Designing a minibinder against a glutaredoxin domain-containing protein from Dermanyssoidea

Target: MDKYLLSAAAVSVVSFYIAARFHKKNRVKMAARQVVNDLIAKNALVVFSKTTCPYCQMVYSILVSDIKAEARFVQLDKRKDGPLIQDVLQEMTGSRSVPKVFVRGSFIGTGDDTRALYENGKLVGILAKAGVKMAQESKL

Starting binder: DDFSASDAAFRSPRNRRMFEDYMRSRMRRHGLSPEQQRRFMRRVRRQPGMGMMGAKKMQDEAIARHQ

Backbone model:
């Protein structure tokens, strides 16, 4: 009798534990997804980045130093939720890699893509059409 | 906002190639001759501890003098 009662209680505890972990995982993922959605909705130009990433430094140099665009850089290595944001970006874009560049809510590419667009003269036009503020905006 | 990539991160062949290609492209965009570009790249290669922001600062000074 005690043997069967302990077995049933143990199964019930494991079941509640599994369900509780599943619900927590879903809530945490949904929160990170909302963070990403808010960032790309609030900013015409967002770059998901890491401070230790050479490709991210290149994208910063192109967008901020050369073009003088108003860009929101989100440094994932400086955020507690950084790994969760990378999981969301993997689902949205197919990889966890940084940099990831979003313009007006649309993923436009990685570091290599951004450099290619800049070098072939298309990047400034894309940013301008999207309403990204640039220091030389009056020349357009 | 701040970047802290180590010199080791820029020594990988892929990252180094990316860095050098970007520097050359930048000089070309600012009207530096192929000879000026080669001279600058030799300076950068002799300083393997130099990261992108340091090299860009040195390049900005060279671009300013070109004008």
């Amino acid at each position: 009798m005690d043997k069967y009662l302990l077995s049933a209680a143990a199964v019930s505890v494991v079941s509640f534990y599994i369900a509780a972990r599943f619900h927590k995982k879903n809530r945490v993922k949904m929160a990170a997804r909302q963070v990403v959605n808010d960032l790309i909705a609030k900013n015409a130009l967002v770059v998901f980045s890491k401070t230790t990433c050479p490709y991210c430094q290149m994208v910063y140099s192109i967008l901020v130093s050369d073009i003088k665009a108003e860009a929101r850089f989100v440094q994932l290595d400086k955020r507690k939720d950084g790994p969760l944001i990378q999981d969301v970006l993997q689902e949205m874009t197919g990889s966890r890699s940084v940099p990831k560049v979003f313009v007006r809510g649309s993923f436009i590419g990685t570091g290599d893509d951004t450099r290619a667009l800049y070098e072939n003269g298309k990047l400034v036009g894309i940013l301008a059409k999207a309403g990204v503020k640039m220091a030389q905006e009056s020349k357009l | 906002d701040d970047f802290s990539a180590s010199d080791a991160a820029f020594r990988s062949p892929r990252n180094r190639r990316m860095f050098e290609d970007y520097m050359r492209s930048r000089m070309r965009r600012h009207g530096l001759s192929p000879e000026q570009q080669r001279r600058f790249m030799r300076r950068v290669r002799r300083q393997p501890g130099m990261g992108m922001m340091g090299a860009k600062k040195m390049q900005d000074e060279a671009i300013a003098r070109h004008q």

All structures and binding outcomes here were predicted by computer, not measured.

1. The first candidate changed the binder's F to G at position 3, A to N at 9 and N to H at 15. Loop residue F3 had touched target T51, C56, Q57, Y60 and F73; the others touched target P54. This sequence was predicted to bind far more loosely than the start, which remained the incumbent. No reliable pose emerged, plausibly because glycine left the ring's site empty.

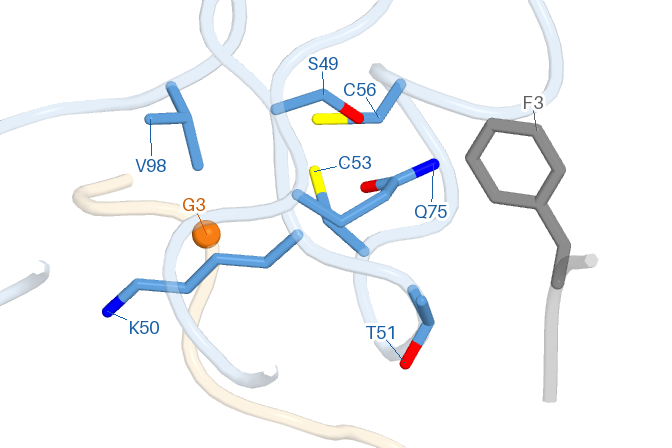
F to G at 3, overlaid on the incumbent's pose near target T51 and C56 (old side chain gray, new orange, target blue). Only one of the repeated predictions is pictured each time, with dashes for its possible hydrogen bonds; a bond that most other predictions lack is treated as absent in the text.

2. Next came N to H at position 15 and F to M at 19, in helix 1. N15 had touched target P54, while F19 had no steady partner. With both, the binder appeared in the model to bind more tightly, and it became the incumbent. H15 met target P54 and Y55 while M19 made no lasting contact, suggesting, without proving, that the histidine ring helped.

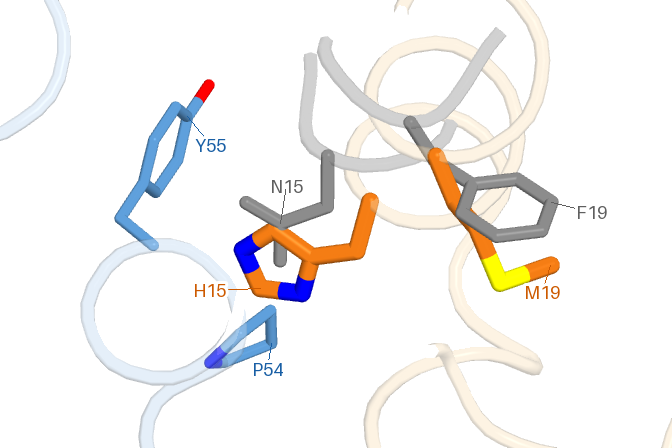
N to H at 15 and F to M at 19, with target P54 and Y55.

3. Helix 3 received M to T at position 52 and M to L at 53. Both methionines had touched target Q57, with M52 also reaching target M58, and M53 target Y60. The prediction flagged this pair as probably far looser than the incumbent. T52 hydrogen-bonded to Q57 but lost M58, and L53 kept only Y60. Shorter, branched side chains may have covered this surface poorly.

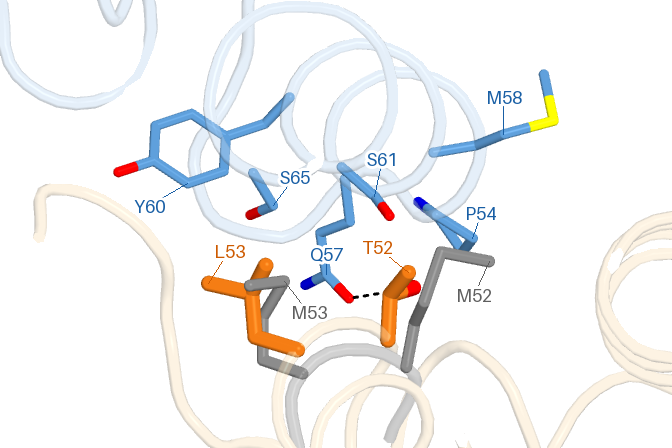
M to T at 52 and M to L at 53, with target Q57, M58 and Y60.

4. This candidate combined F to Y at position 3 with Y to F at 22. F3 had occupied the target's T51/Y60/F73 patch; Y22, in helix 1, lay against target M58, S61 and I62 and hydrogen-bonded to S61 and D66. There was reason to expect weaker binding. Both rings kept their packing, and Y3 added hydrogen bonds to target S49 and Q75, perhaps too little to repay those lost with Y22's hydroxyl.

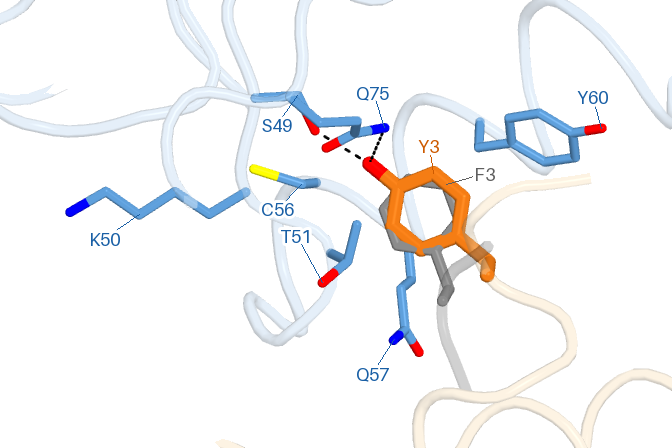
F to Y at 3, with target S49, Y60 and Q75.

5. The replacements were F to I at position 3 and M to E at 52, where both old residues had touched target Q57 and its neighbours. The sequence was predicted to bind far more loosely. Its pose was uncertain; losing the ring or placing a charge beside target M58 could each have hurt.

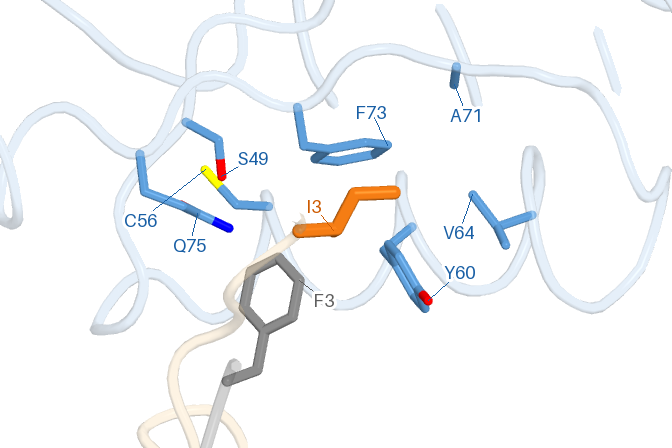
F to I at 3, overlaid on the incumbent's pose near target Y60 and F73.

6. F to D at position 3 came with S to N at 25 and M to Y at 52. F3 and M52 had flanked target Q57, and S25 hydrogen-bonded to target E119. The modelled binder appeared to hold far less tightly. It could not be placed reliably, though aspartate seemed ill suited to F3's partly aromatic site.

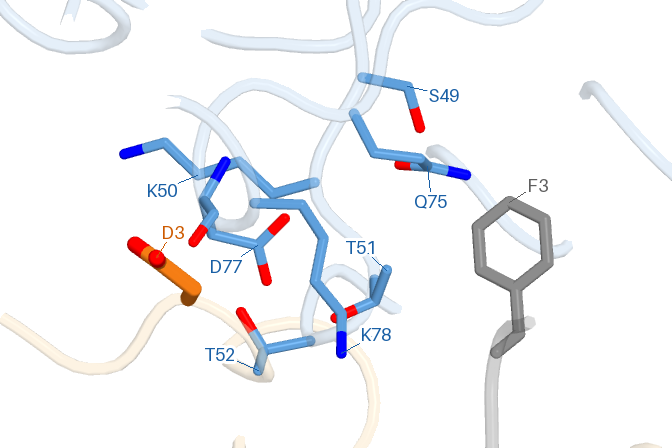
F to D at 3, overlaid on the incumbent's pose near target T51 and Q75.

7. This candidate carried A to N at position 9, Y to T at 22 and R to L at 29. A9 had touched target P54, Y22 and R29 both bonded to target D66, and R29 also leaned on target Y118. The set was flagged as probably far looser in the model. No dependable pose resulted; removing a ring and partners of D66 was a plausible cause.

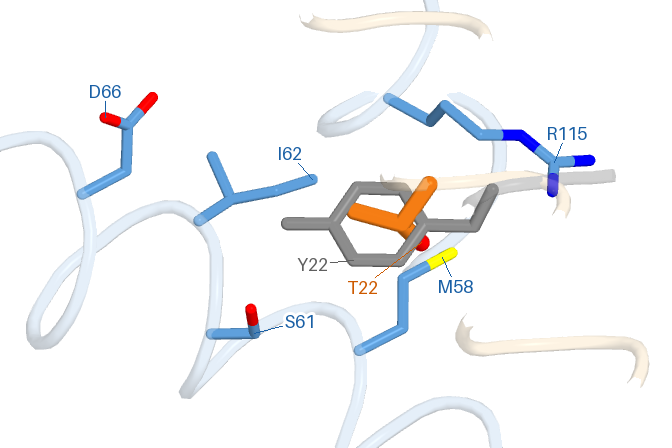
Y to T at 22, with target M58, S61, I62 and D66.

8. Next were D to N at position 1 and M to A at 53. Both old residues had touched target Y60, and M53 also target Q57. Binding was expected to be neither stronger nor weaker, so the incumbent stayed. N1 only grazed target Q75, and A53 target Q57, while binder S4 gained hydrogen bonds to target T51. The old contacts seemed dispensable, or were compensated.

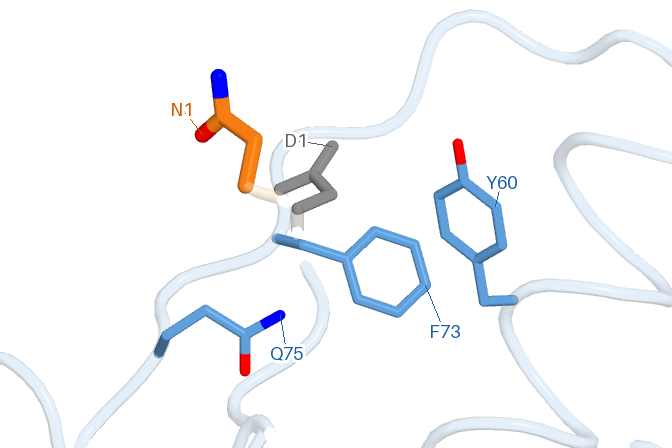
D to N at 1, with target Y60, F73 and Q75.

9. F to N at position 3 joined S to G at 6 and R to F at 26. F3 had filled its patch, S6 contacted target T52 and Q57, and R26 formed a salt bridge with target D66. This sequence was computed to bind far more loosely. Without a trustworthy pose, lost packing, a floppier loop and the missing charge all remained possible explanations.

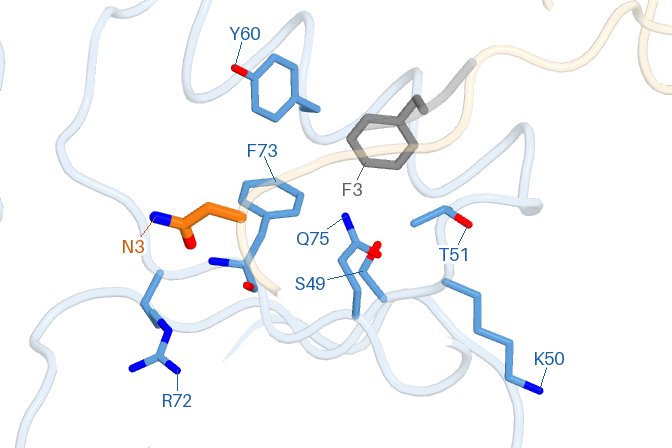
F to N at 3, overlaid on the incumbent's pose near target T51, Y60 and F73.

10. K to R at position 57 altered a helix 3 residue with no steady target partner. In the prediction, the binder appeared to hold just as tightly, and the incumbent stayed. R57 found no partner either, as suited a charge-preserving swap outside the interface.

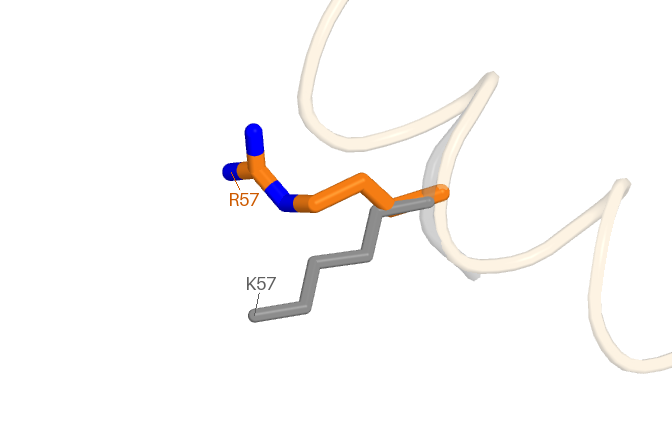
K to R at 57, with no target residue close enough to draw.

11. The candidate combined F to Y at position 3, F to K at 10 and R to Q at 29. F3 had sat in its patch, F10 on target P54 and Q57, and R29 against target D66 and Y118. Modelling flagged it as probably far looser, with no clear pose. Since Y3 had packed in candidate 4, suspicion fell on the other replacements or the combination.

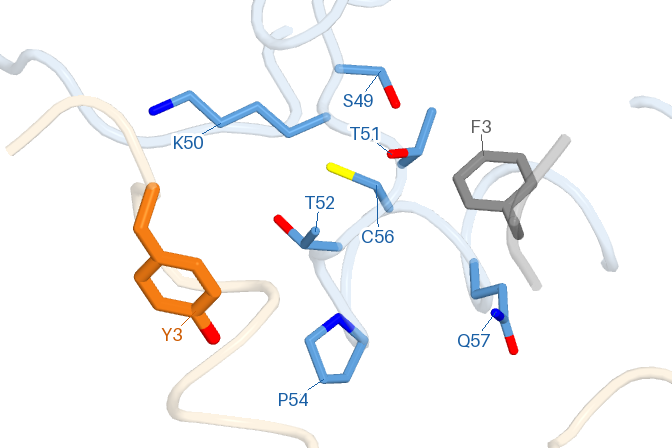
F to Y at 3, overlaid on the incumbent's pose near target T51, C56 and Q57.

12. D to L at position 2 accompanied D to R at 7 and M to F at 53. D2 had grazed target T51, D7 lacked a steady partner, and M53 touched target Q57 and Y60. There was reason to expect weaker binding. L2 settled against target Y60, F73 and Q75, but F53 scarcely reached Q57 and Y60. Poorer helix packing or the changed loop charge may have outweighed the gain.

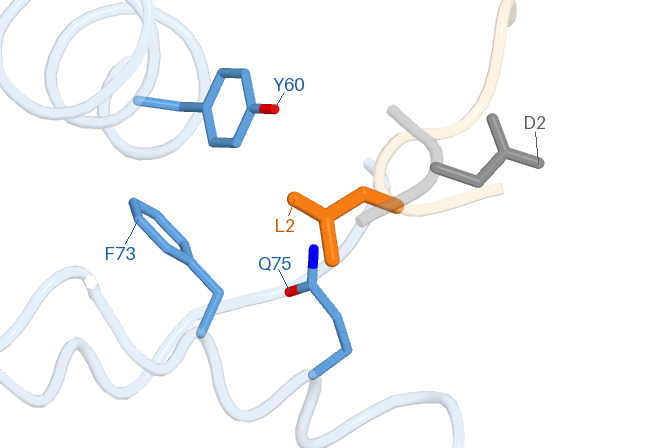
D to L at 2, with target Y60, F73 and Q75.

13. Q to L at position 59 changed a helix 3 residue without lasting target contact. The sequence was predicted to bind far more loosely. L59 also stayed clear, so its own contacts offered no explanation. The effect may have been indirect: binder Y22 lost its hydrogen bond to target S61, and binder R29 its salt bridge to target D66.

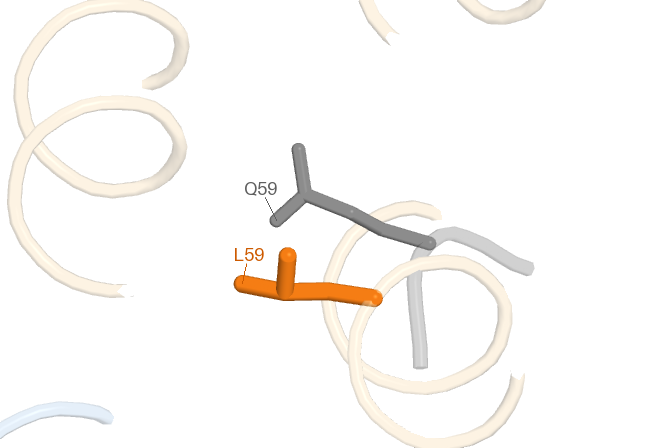
Q to L at 59, with no target residue close enough to draw.

14. Helix 3 received K to L at position 56, K to R at 57 and H to N at 66. Only K56 had steadily touched the target, at S61 and S65. With these, the modelled binder appeared to bind more tightly, and it became the incumbent. L56 lay against target Q57 and S61, while binder D21 and H30 gained bonds to target R115 and D66, respectively. Leucine's nonpolar packing was a likely contributor, but was never tested alone.

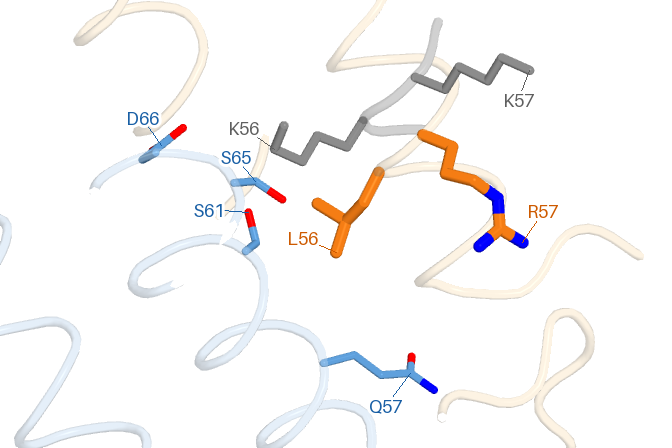
K to L at 56 and K to R at 57, with target Q57, S61 and S65.

15. Helix 1 received R to H at position 14, M to L at 18 and R to E at 26. R14 had grazed target Y55, M18 touched target P54 and Y55, and R26 paired with target D66. The prediction flagged these as probably far looser than the incumbent. The pose was unresolved, but E26 may have turned attraction to D66 into repulsion.

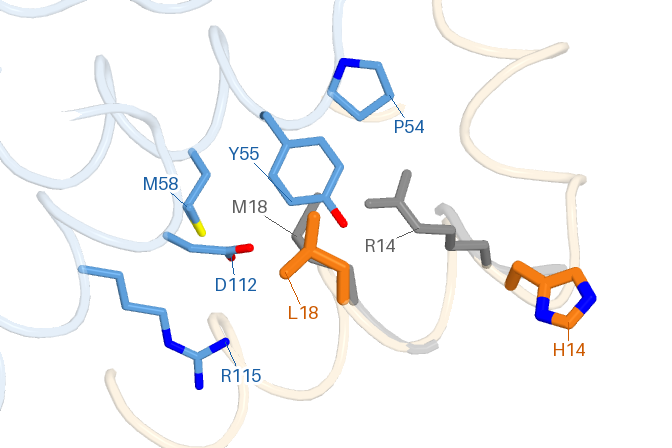
M to L at 18 and R to H at 14, overlaid on the incumbent's pose near target P54 and Y55.

16. M to F at position 52 replaced a residue resting on target P54, Q57 and M58. There was reason to expect stronger binding, and this candidate became the incumbent. F52 kept the same partners, and binder M19 now reached target P54. A rigid, nonpolar ring probably fitted this surface better than flexible methionine.

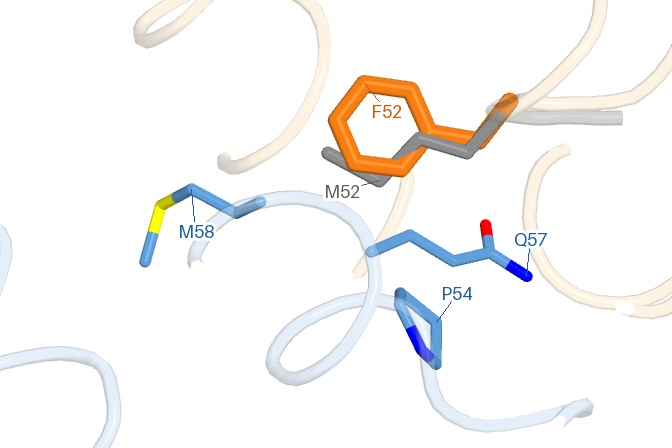
M to F at 52, with target P54, Q57 and M58.

17. S to I at position 25 replaced the helix 1 serine that had hydrogen-bonded to target E119. The sequence was predicted to bind far more loosely. I25 touched target R115, Y118 and E119 but lost the bond, and binder S4 and A9 lost packing. Nonpolar bulk apparently suited this charged site poorly, despite touching more of it.

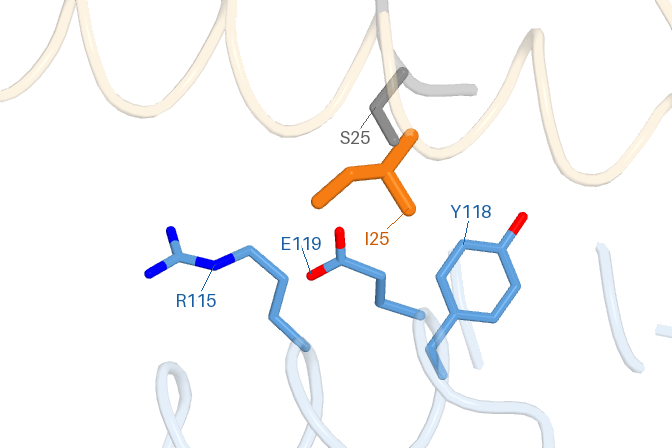
S to I at 25, with target R115, Y118 and E119.

The best design was candidate 16, predicted to bind far more tightly than the start. It carried H15, M19, F52, L56, R57 and N66.

Final binder: DDFSASDAAFRSPRHRRMMEDYMRSRMRRHGLSPEQQRRFMRRVRRQPGMGFMGALRMQDEAIARNQ

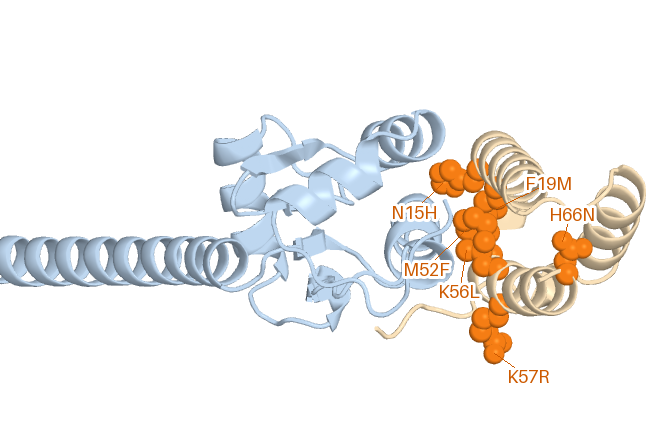
The final complex, with the target pale blue, the binder pale orange and the replaced side chains as orange spheres.

The predictions favored an interface built on the binder's aromatic residues: F3 against target T51, C56, Q57, Y60 and F73; Y22 across target M58 and I62, hydrogen-bonded to S61; and F52 over target P54, Q57 and M58. Every candidate that replaced F3 or Y22 fared worse, although each carried other replacements too. Around these rings, the favored design placed H15, M18 and M19 on target P54, and nonpolar L56 against target Q57 and S61.

Along helix 1, the predictions favored polar partners: a small hydrogen-bonding residue at 25 for target E119, arginine at 26 for target D66, and arginine at 29 beside target Y118. They argued against isoleucine at 25 and leucine at 59, even though the latter made no steady contact. Less directly, they also disfavored nonaromatic residues at 3, polar ones at 52 and an acid at 26.